Recognition of an AraC effector-binding domain by a minibinder

The target was an AraC effector-binding domain-containing protein from Spirochaetota, possibly a single domain of a longer chain. Its site combined loops, strands and a helical face, and was addressed by a helical binder of 74 residues.

Target sequence: MGEYQVTVKSLNPVSVIFKEKTGPYWELGELFQECFAWAAKNSSELVGAIMAIYYDNPKDTPVEKCRAAVCVPVKNETNATEGFQKMVLSHNASAQVTYKGPYYAAEKMKAYQALRDWIAKNSEYTLAENFLIEAYLNSPVNTKEEDLITEISIPIKKK

Starting binder: SIKEFFKSLEDILNEEALKVVKEVYNLLDPEDKESFIKYIKEFIKDKKNSSDSSSEISAQAQQGALIYFLFLLR

Predicted starting complex, target first:
């Protein structure tokens, strides 16, 4: 029995308030903190989970040039404030796994491995975009580390 | 030489962070191990004169290693 189940999900377009950062992915802590704080302050505007989008593979891109965005899904009419920008996210299908536990624990690699195994075995889909997505389905502000839920998504397309 | 490198990290990273770095390294295909070690060396160099706490540096190493591993699944 596999511990993690991979699902395929199509995503409808969604408006997001976001900030981007260029630089090493290990320096994203402040950006996450800003986005979670904005979301807590503006909770009535939210329509989905906060997401991180990682655009660049650090194998191929110097660490100082790696780009990431942290995005807060909001109602279409919600305006950007406090130095945030706004855009519409529209994605192809994604292959997804759900991980429960601390954000930085070694156990999370098992979720990543399940996704890799599924991609290697499936005959219908191939990888689409270069970027990778993590969605944080609950908040670390009011949730114990062991109960945190992260949805890990890799864009795919039909072959 | 890889044993000496990981031993040198014990002075910088807590046990949990070192475990993650080692596990990523062990799970990588041989052709990717050298580039990952270069990436970790860039992290260490970046943190040499950092004012961040020891726990912050360890969390950053874990985050960086996990995101690196995530991209290699593509």
């Amino acid at each position: 029995m596999g511990e993690y189940q991979v699902t395929v999900k199509s995503l409808n377009p969604v408006s997001v308030i976001f900030k981007e950062k260029t630089g090493p992915y290990w320096e994203l802590g402040e950006l996450f903190q800003e986005c979670f704080a904005w979301a807590a302050k503006n909770s009535s505007e939210l329509v989905g989970a906060i997401m991180a989008i990682y655009y660049d593979n650090p194998k191929d891109t110097p660490v100082e040039k790696c780009r990431a965005a942290v995005c807060v899904p909001v109602k279409n009419e919600t305006n950007a404030t406090e130095g945030f920008q706004k855009m519409v996210l529209s994605h192809n299908a994604s292959a997804q796994v759900t991980y429960k536990g601390p954000y930085y624990a070694a156990e999370k690699m098992k979720a990543y491995q399940a996704l890799r195994d599924w991609i290697a075995k499936n005959s219908e889909y191939t990888l689409a975009e270069n970027f990778l997505i993590e969605a944080y389905l609950n908040s670390p502000v009011n949730t114990k580390e062991e109960d945190l839920i992260t949805e890990i998504s890799i864009p795919i397309k039909k072959k | 030489s890889i044993k000496e490198f990981f031993k040198s990290l014990e002075d910088i990273l807590n046990e949990e962070a070192l475990k993650v770095v080692k596990e990523v390294y062990n799970l990588l295909d041989p052709e990717d191990k050298e580039s990952f070690i270069k990436y970790i060396k860039e992290f260490i160099k970046d943190k040499k004169n950092s004012s961040d706490s020891s726990s912050e540096i360890s969390a950053q190493a874990q985050q960086g290693a996990l995101i690196y591993f995530l991209f290699l699944l593509r």

The site presented aromatic residues (Y25, W26, Y54, Y104, Y112), other nonpolar groups (P58, M109, L132) and charges (E27, K59, R116). The binder's fourth helix made most of the contacts, flanked by its second and third. All structures and changes in binding described here were computed, and none was measured. Each mutant was compared with its parent, the best design up to that point.

1. Y68Q replaced a fourth-helix tyrosine that rested against target P58 and K59. Our model suggested that it hindered recognition of the target. The glutamine lay against target Y25 instead, the binder shifted, and the salt bridge from binder K47 to target E27 broke. The ring had probably helped to seat the helix, and it was retained.

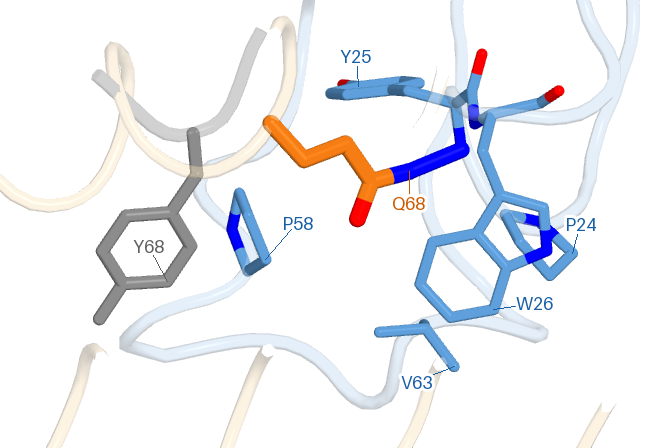
Y68Q near target Y25, W26 and P58, with the old binder overlaid on the new pose, the old side chain gray, the new one orange and target residues blue. Each close-up shows one of several predicted models, with close polar atoms joined by dashes; some don't hold up in repeat predictions, and the text doesn't count them.

2. R74K changed the binder's terminal arginine, which contacted target L127 and N130 and hydrogen-bonded to the backbone of E129. The mutation was predicted to compromise affinity and was discarded. Lysine only grazed target I119 and L127, and the hydrogen bond was gone. Charge alone seemed insufficient without the reach and hydrogen-bonding geometry of the guanidinium group.

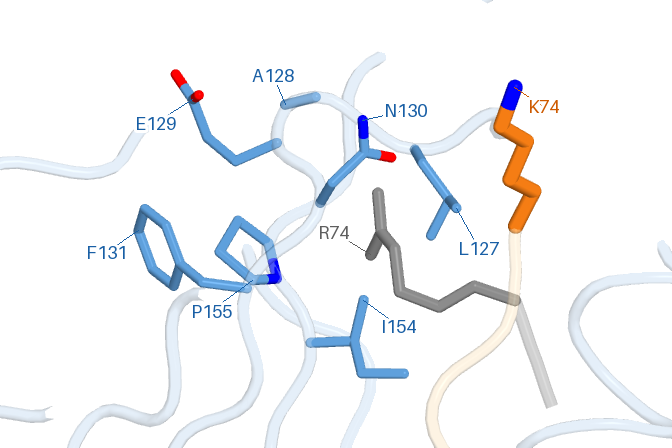
R74K beside target L127, E129 and N130.

3. F71Y added a hydroxyl to a fourth-helix ring lodged among target Y25, Y54, D56, N57, P58 and L132. Predicted binding held about steady, and the parent stayed. The tyrosine hydrogen-bonded to the target backbone at Y54, Y55, D56 and N130 but left Y25. The new bonds may only have repaid the cost of taking these polar groups out of water.

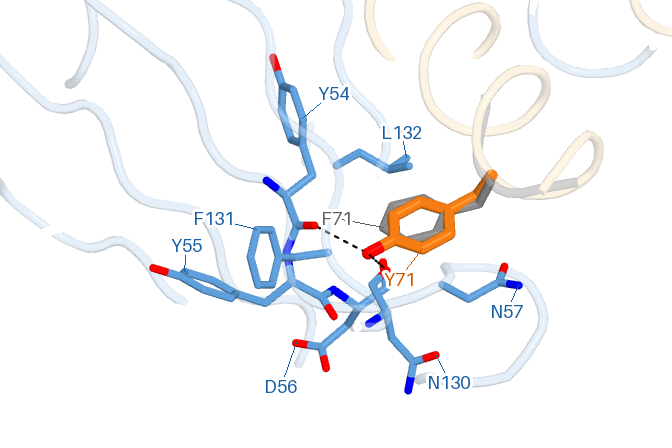
F71Y among target Y54, Y55, D56 and N130.

4. Y68A removed the ring that lay on target P58 and K59. The computed affinity trailed that of the parent, which was kept. Alanine scarcely reached P58, the binder again moved, and binder Q60 lost its contact with target W26. Together with Y68Q, this suggested that a broad side chain here held the binder in register.

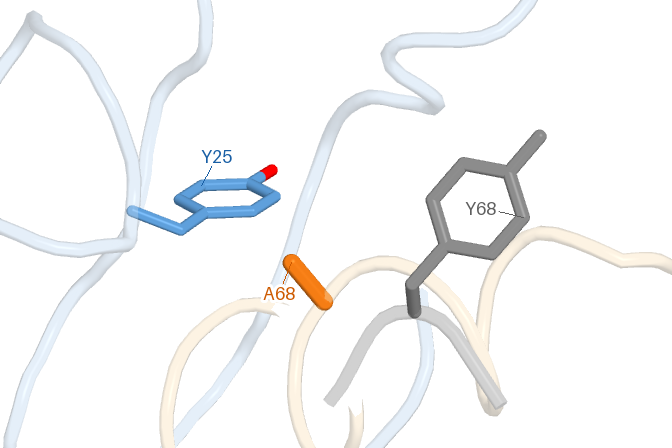
Y68A near target Y25, with the old binder overlaid on the new pose.

5. F71L put a branched aliphatic group in place of the ring between target Y25, Y54, L132 and the D56–P58 loop. Modelling suggested little effect on recognition, so phenylalanine remained. Leucine kept these neighbors except D56 and added a backbone hydrogen bond with target N57. Aromaticity was apparently dispensable here.

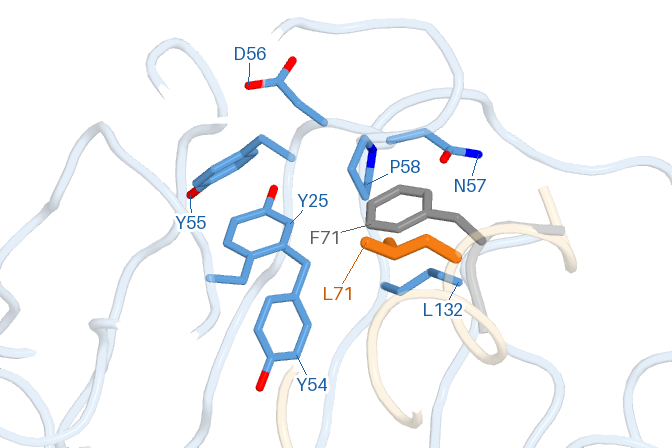
F71L among target Y25, Y54, N57, P58 and L132.

6. F71M exchanged the same ring, in the pocket around target Y54, P58 and L132, for an unbranched thioether. The mutation was predicted to boost affinity, and this mutant became the parent. Methionine kept the pocket contacts except Y25 and made the backbone hydrogen bond with target N57. Binder Q63 gained a hydrogen bond to target Y104 and binder L70 reached target Y54 and E134, although binder D29 lost its salt bridge to target R116. Since leucine had also bonded to N57, the gain more plausibly came from a resettling of the helix.

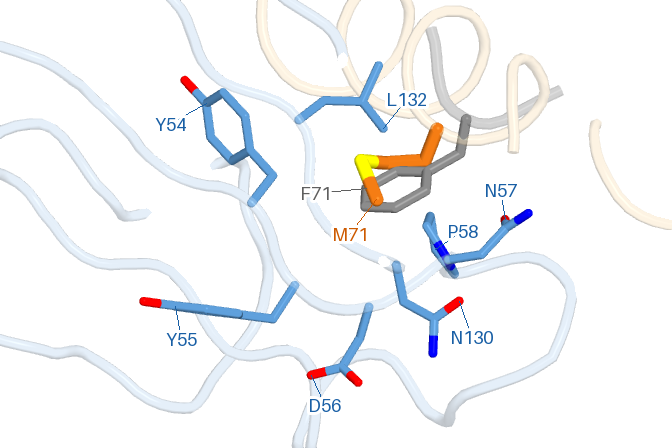
F71M among target Y54, D56, N57, P58 and L132.

7. S35Q lengthened a third-helix serine that only brushed target K59. Binding was computed to stay near the parent's level, and the mutation was not adopted. Glutamine reached the K59 backbone with a hydrogen bond, but at the rim of the interface water probably offered an equally good partner.

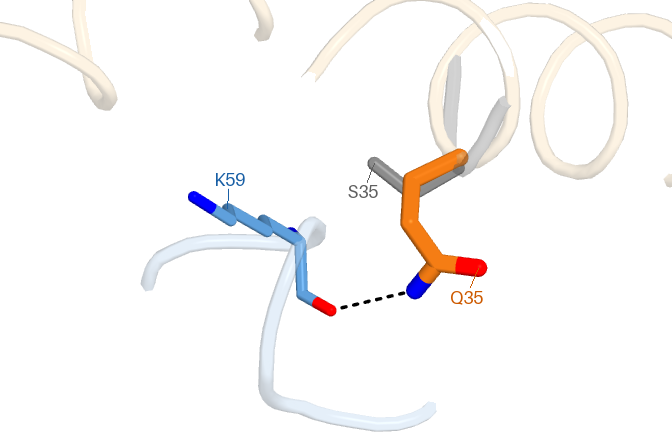
S35Q beside target K59.

8. Q62I replaced a fourth-helix glutamine that lay against target Y104 and hydrogen-bonded to its backbone. The predicted affinity fell far below that of the parent, and glutamine was kept. Isoleucine found no lasting contact, and the binder shifted, its V20 and L27 parting from target A106 and Q113. A shorter, branched hydrocarbon cannot make that hydrogen bond, which had probably anchored this end of the helix.

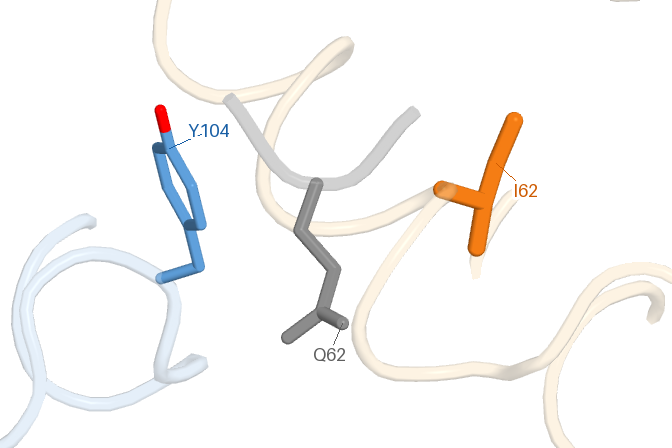
Q62I beside target Y104.

9. L66G removed a fourth-helix side chain nestled among target Y104, M109 and Y112. Our model suggested that it severely hindered recognition, and it was rejected. Glycine held no persistent contact, and the binder was displaced, with its second helix sliding along the target. The emptied space and glycine's poor helix propensity may both have contributed.

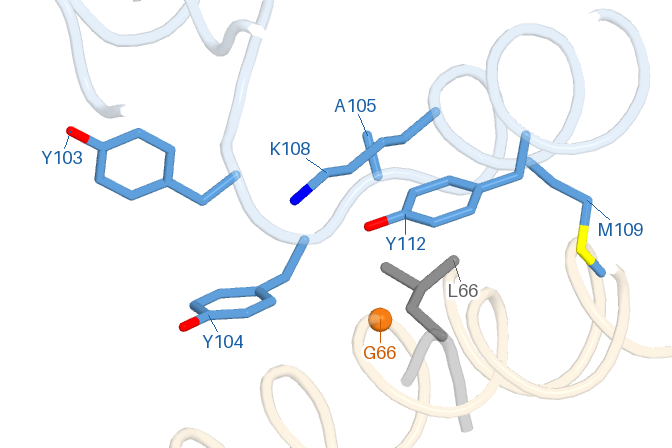
L66G facing target Y104, M109 and Y112.

10. L66K placed a charged residue where leucine met target Y104, M109 and Y112. The mutation was predicted to reduce affinity, so the parent stood. Lysine kept those neighbors, reached target K108 and hydrogen-bonded to the backbone of Y103 and A105, but binder Q63 lost its hold on target Y104. Partly burying a positive charge next to another lysine probably cost more than the new bonds returned.

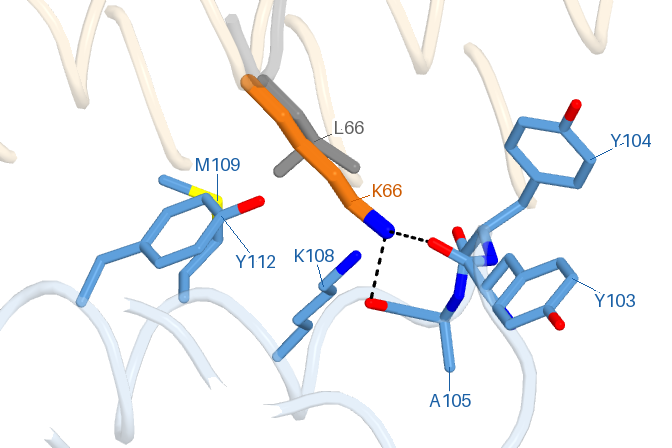
L66K among target Y103, Y104, A105, K108 and M109.

11. F43L shrank a third-helix side chain that rested on target W26. Modelled binding deteriorated versus the parent, which was retained. Leucine still touched W26, but binder D46 and Q60 no longer packed against it. The phenyl ring likely provided a broader face for the indole and supported the surrounding contacts.

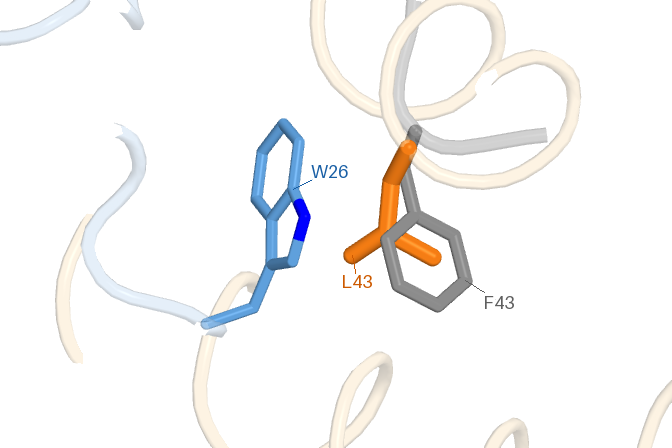
F43L beside target W26.

12. M71N substituted a small amide for the methionine contacting target Y54, D56, N57, P58 and L132. The expected affinity roughly equalled that of the parent, and methionine stayed. Asparagine lost Y54 and D56 but kept the backbone hydrogen bond with N57, while binder R74 gained one to the backbone of target D56. Polar contacts may have offset the lost packing, and neither size nor hydrophobicity explained the series at this position.

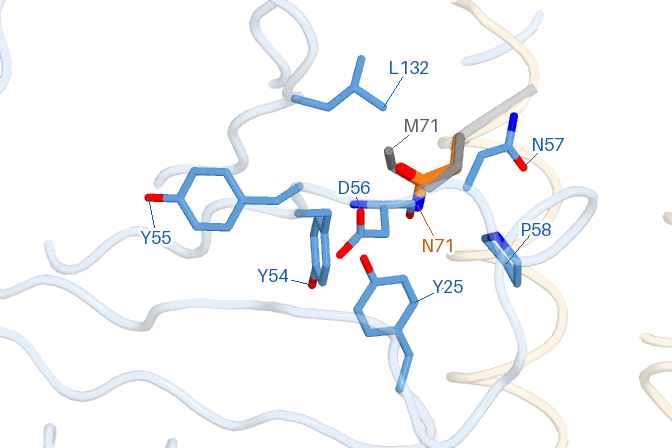
M71N among target Y54, D56, N57, P58 and L132.

13. L73N altered the end of the fourth helix, where leucine lay against target L115, R116 and L132. Modelling suggested that recognition was greatly impaired, and the mutant was set aside. Asparagine made only glancing contact with R116, and distant contacts, including binder V20 with target A106, also disappeared. A short polar group was presumably a poor match for the two leucines and the aliphatic stem of the arginine.

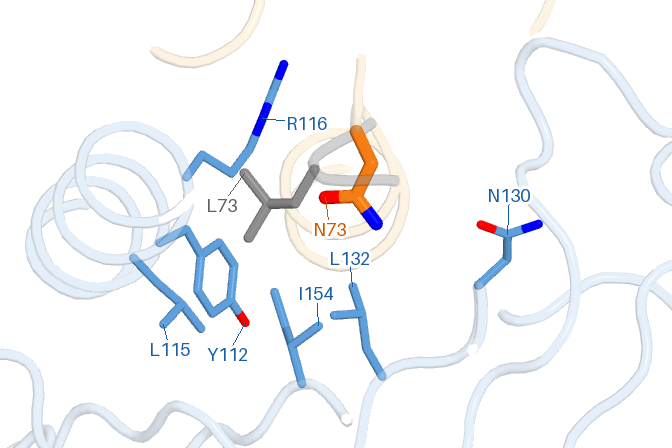
L73N facing target L115, R116 and L132.

14. L66Q introduced a neutral amide at the leucine contacting target Y104, M109 and Y112. The mutation was predicted to leave affinity about unchanged and was not carried forward. Glutamine lost Y112 but still packed against Y104 and M109 and hydrogen-bonded to the backbone of Y104 and A105. Read with glycine and lysine, this implied a need for bulk without positive charge, rather than strictly for hydrocarbon.

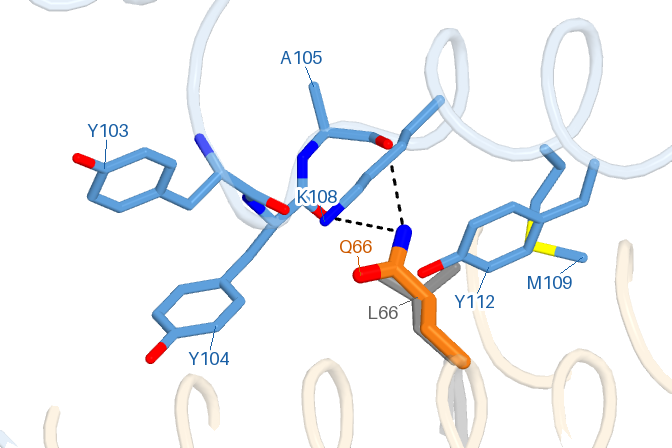
L66Q among target Y104, A105, M109 and Y112.

15. L72S replaced a fourth-helix leucine that leaned on target K59. Predicted binding improved, and this mutant became the parent. Serine hardly touched the target, just skimming N57. Elsewhere, binder L27 gained a backbone hydrogen bond with target R116, and binder F69 left target Q113. Removing bulk beside the K59 loop may have eased the fit, but the contacts did not clearly account for the gain.

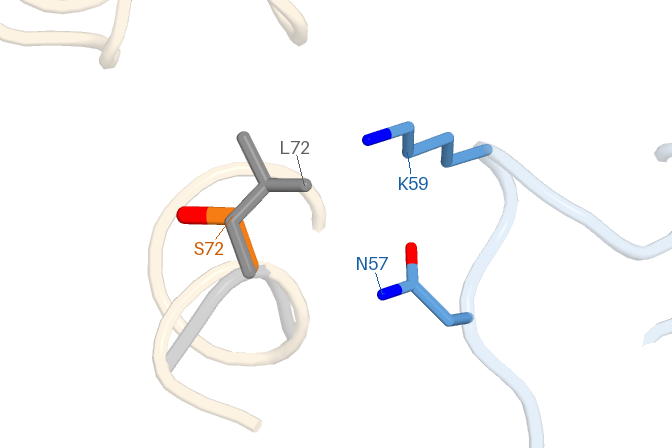
L72S beside target N57 and K59.

16. V24I enlarged a second-helix valine that touched target M109. The computed affinity about matched that of the parent, so valine was kept. Isoleucine met the same methionine, and binder F69 regained target Q113. The extra carbon apparently found little more surface to cover.

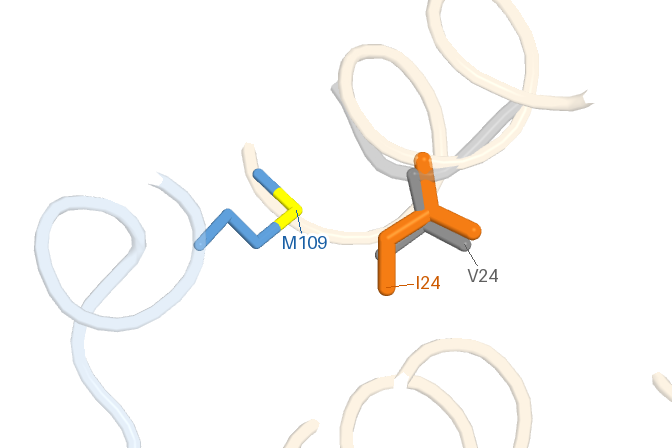
V24I beside target M109.

The best design overall carried F71M and L72S. It was predicted to bind far better than the starting design, and its interface was modelled with confidence.

Final binder: SIKEFFKSLEDILNEEALKVVKEVYNLLDPEDKESFIKYIKEFIKDKKNSSDSSSEISAQAQQGALIYFLMSLR

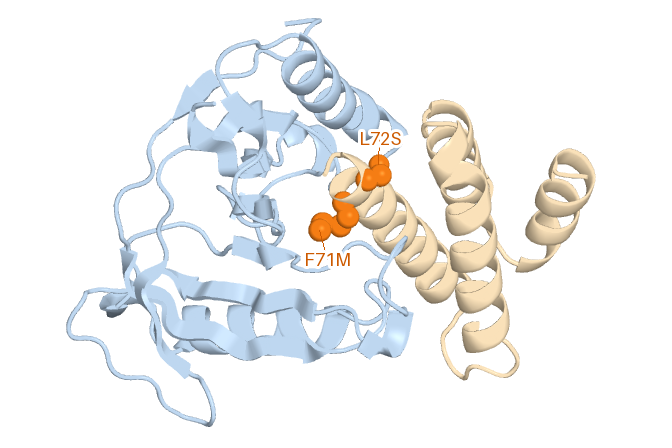
The final complex, with the target pale blue, the binder pale orange and the side chains changed by F71M and L72S as orange spheres.

The predictions favored a binder anchored along its fourth helix. The largest losses marked three binder positions: 62, where glutamine hydrogen-bonded to the backbone of target Y104; 66, where leucine or glutamine filled the space beside target Y104 and M109; and 73, where leucine covered target L115 and R116. Also favored were aromatic rings at binder 68 and 43, against target P58 and W26 respectively, and arginine at 74, reaching the target's E129–N130 loop.

Binder position 71 was permissive: methionine outperformed phenylalanine, and asparagine did about as well as methionine. At 72, serine was preferred to leucine, while larger residues at 24 and 35 brought no clear benefit. The models argued against losing the amide at 62, placing glycine or lysine at 66, putting a short polar residue at 73, removing either ring, or exchanging R74 for lysine. Added hydrogen bonds alone were no reliable guide to predicted affinity.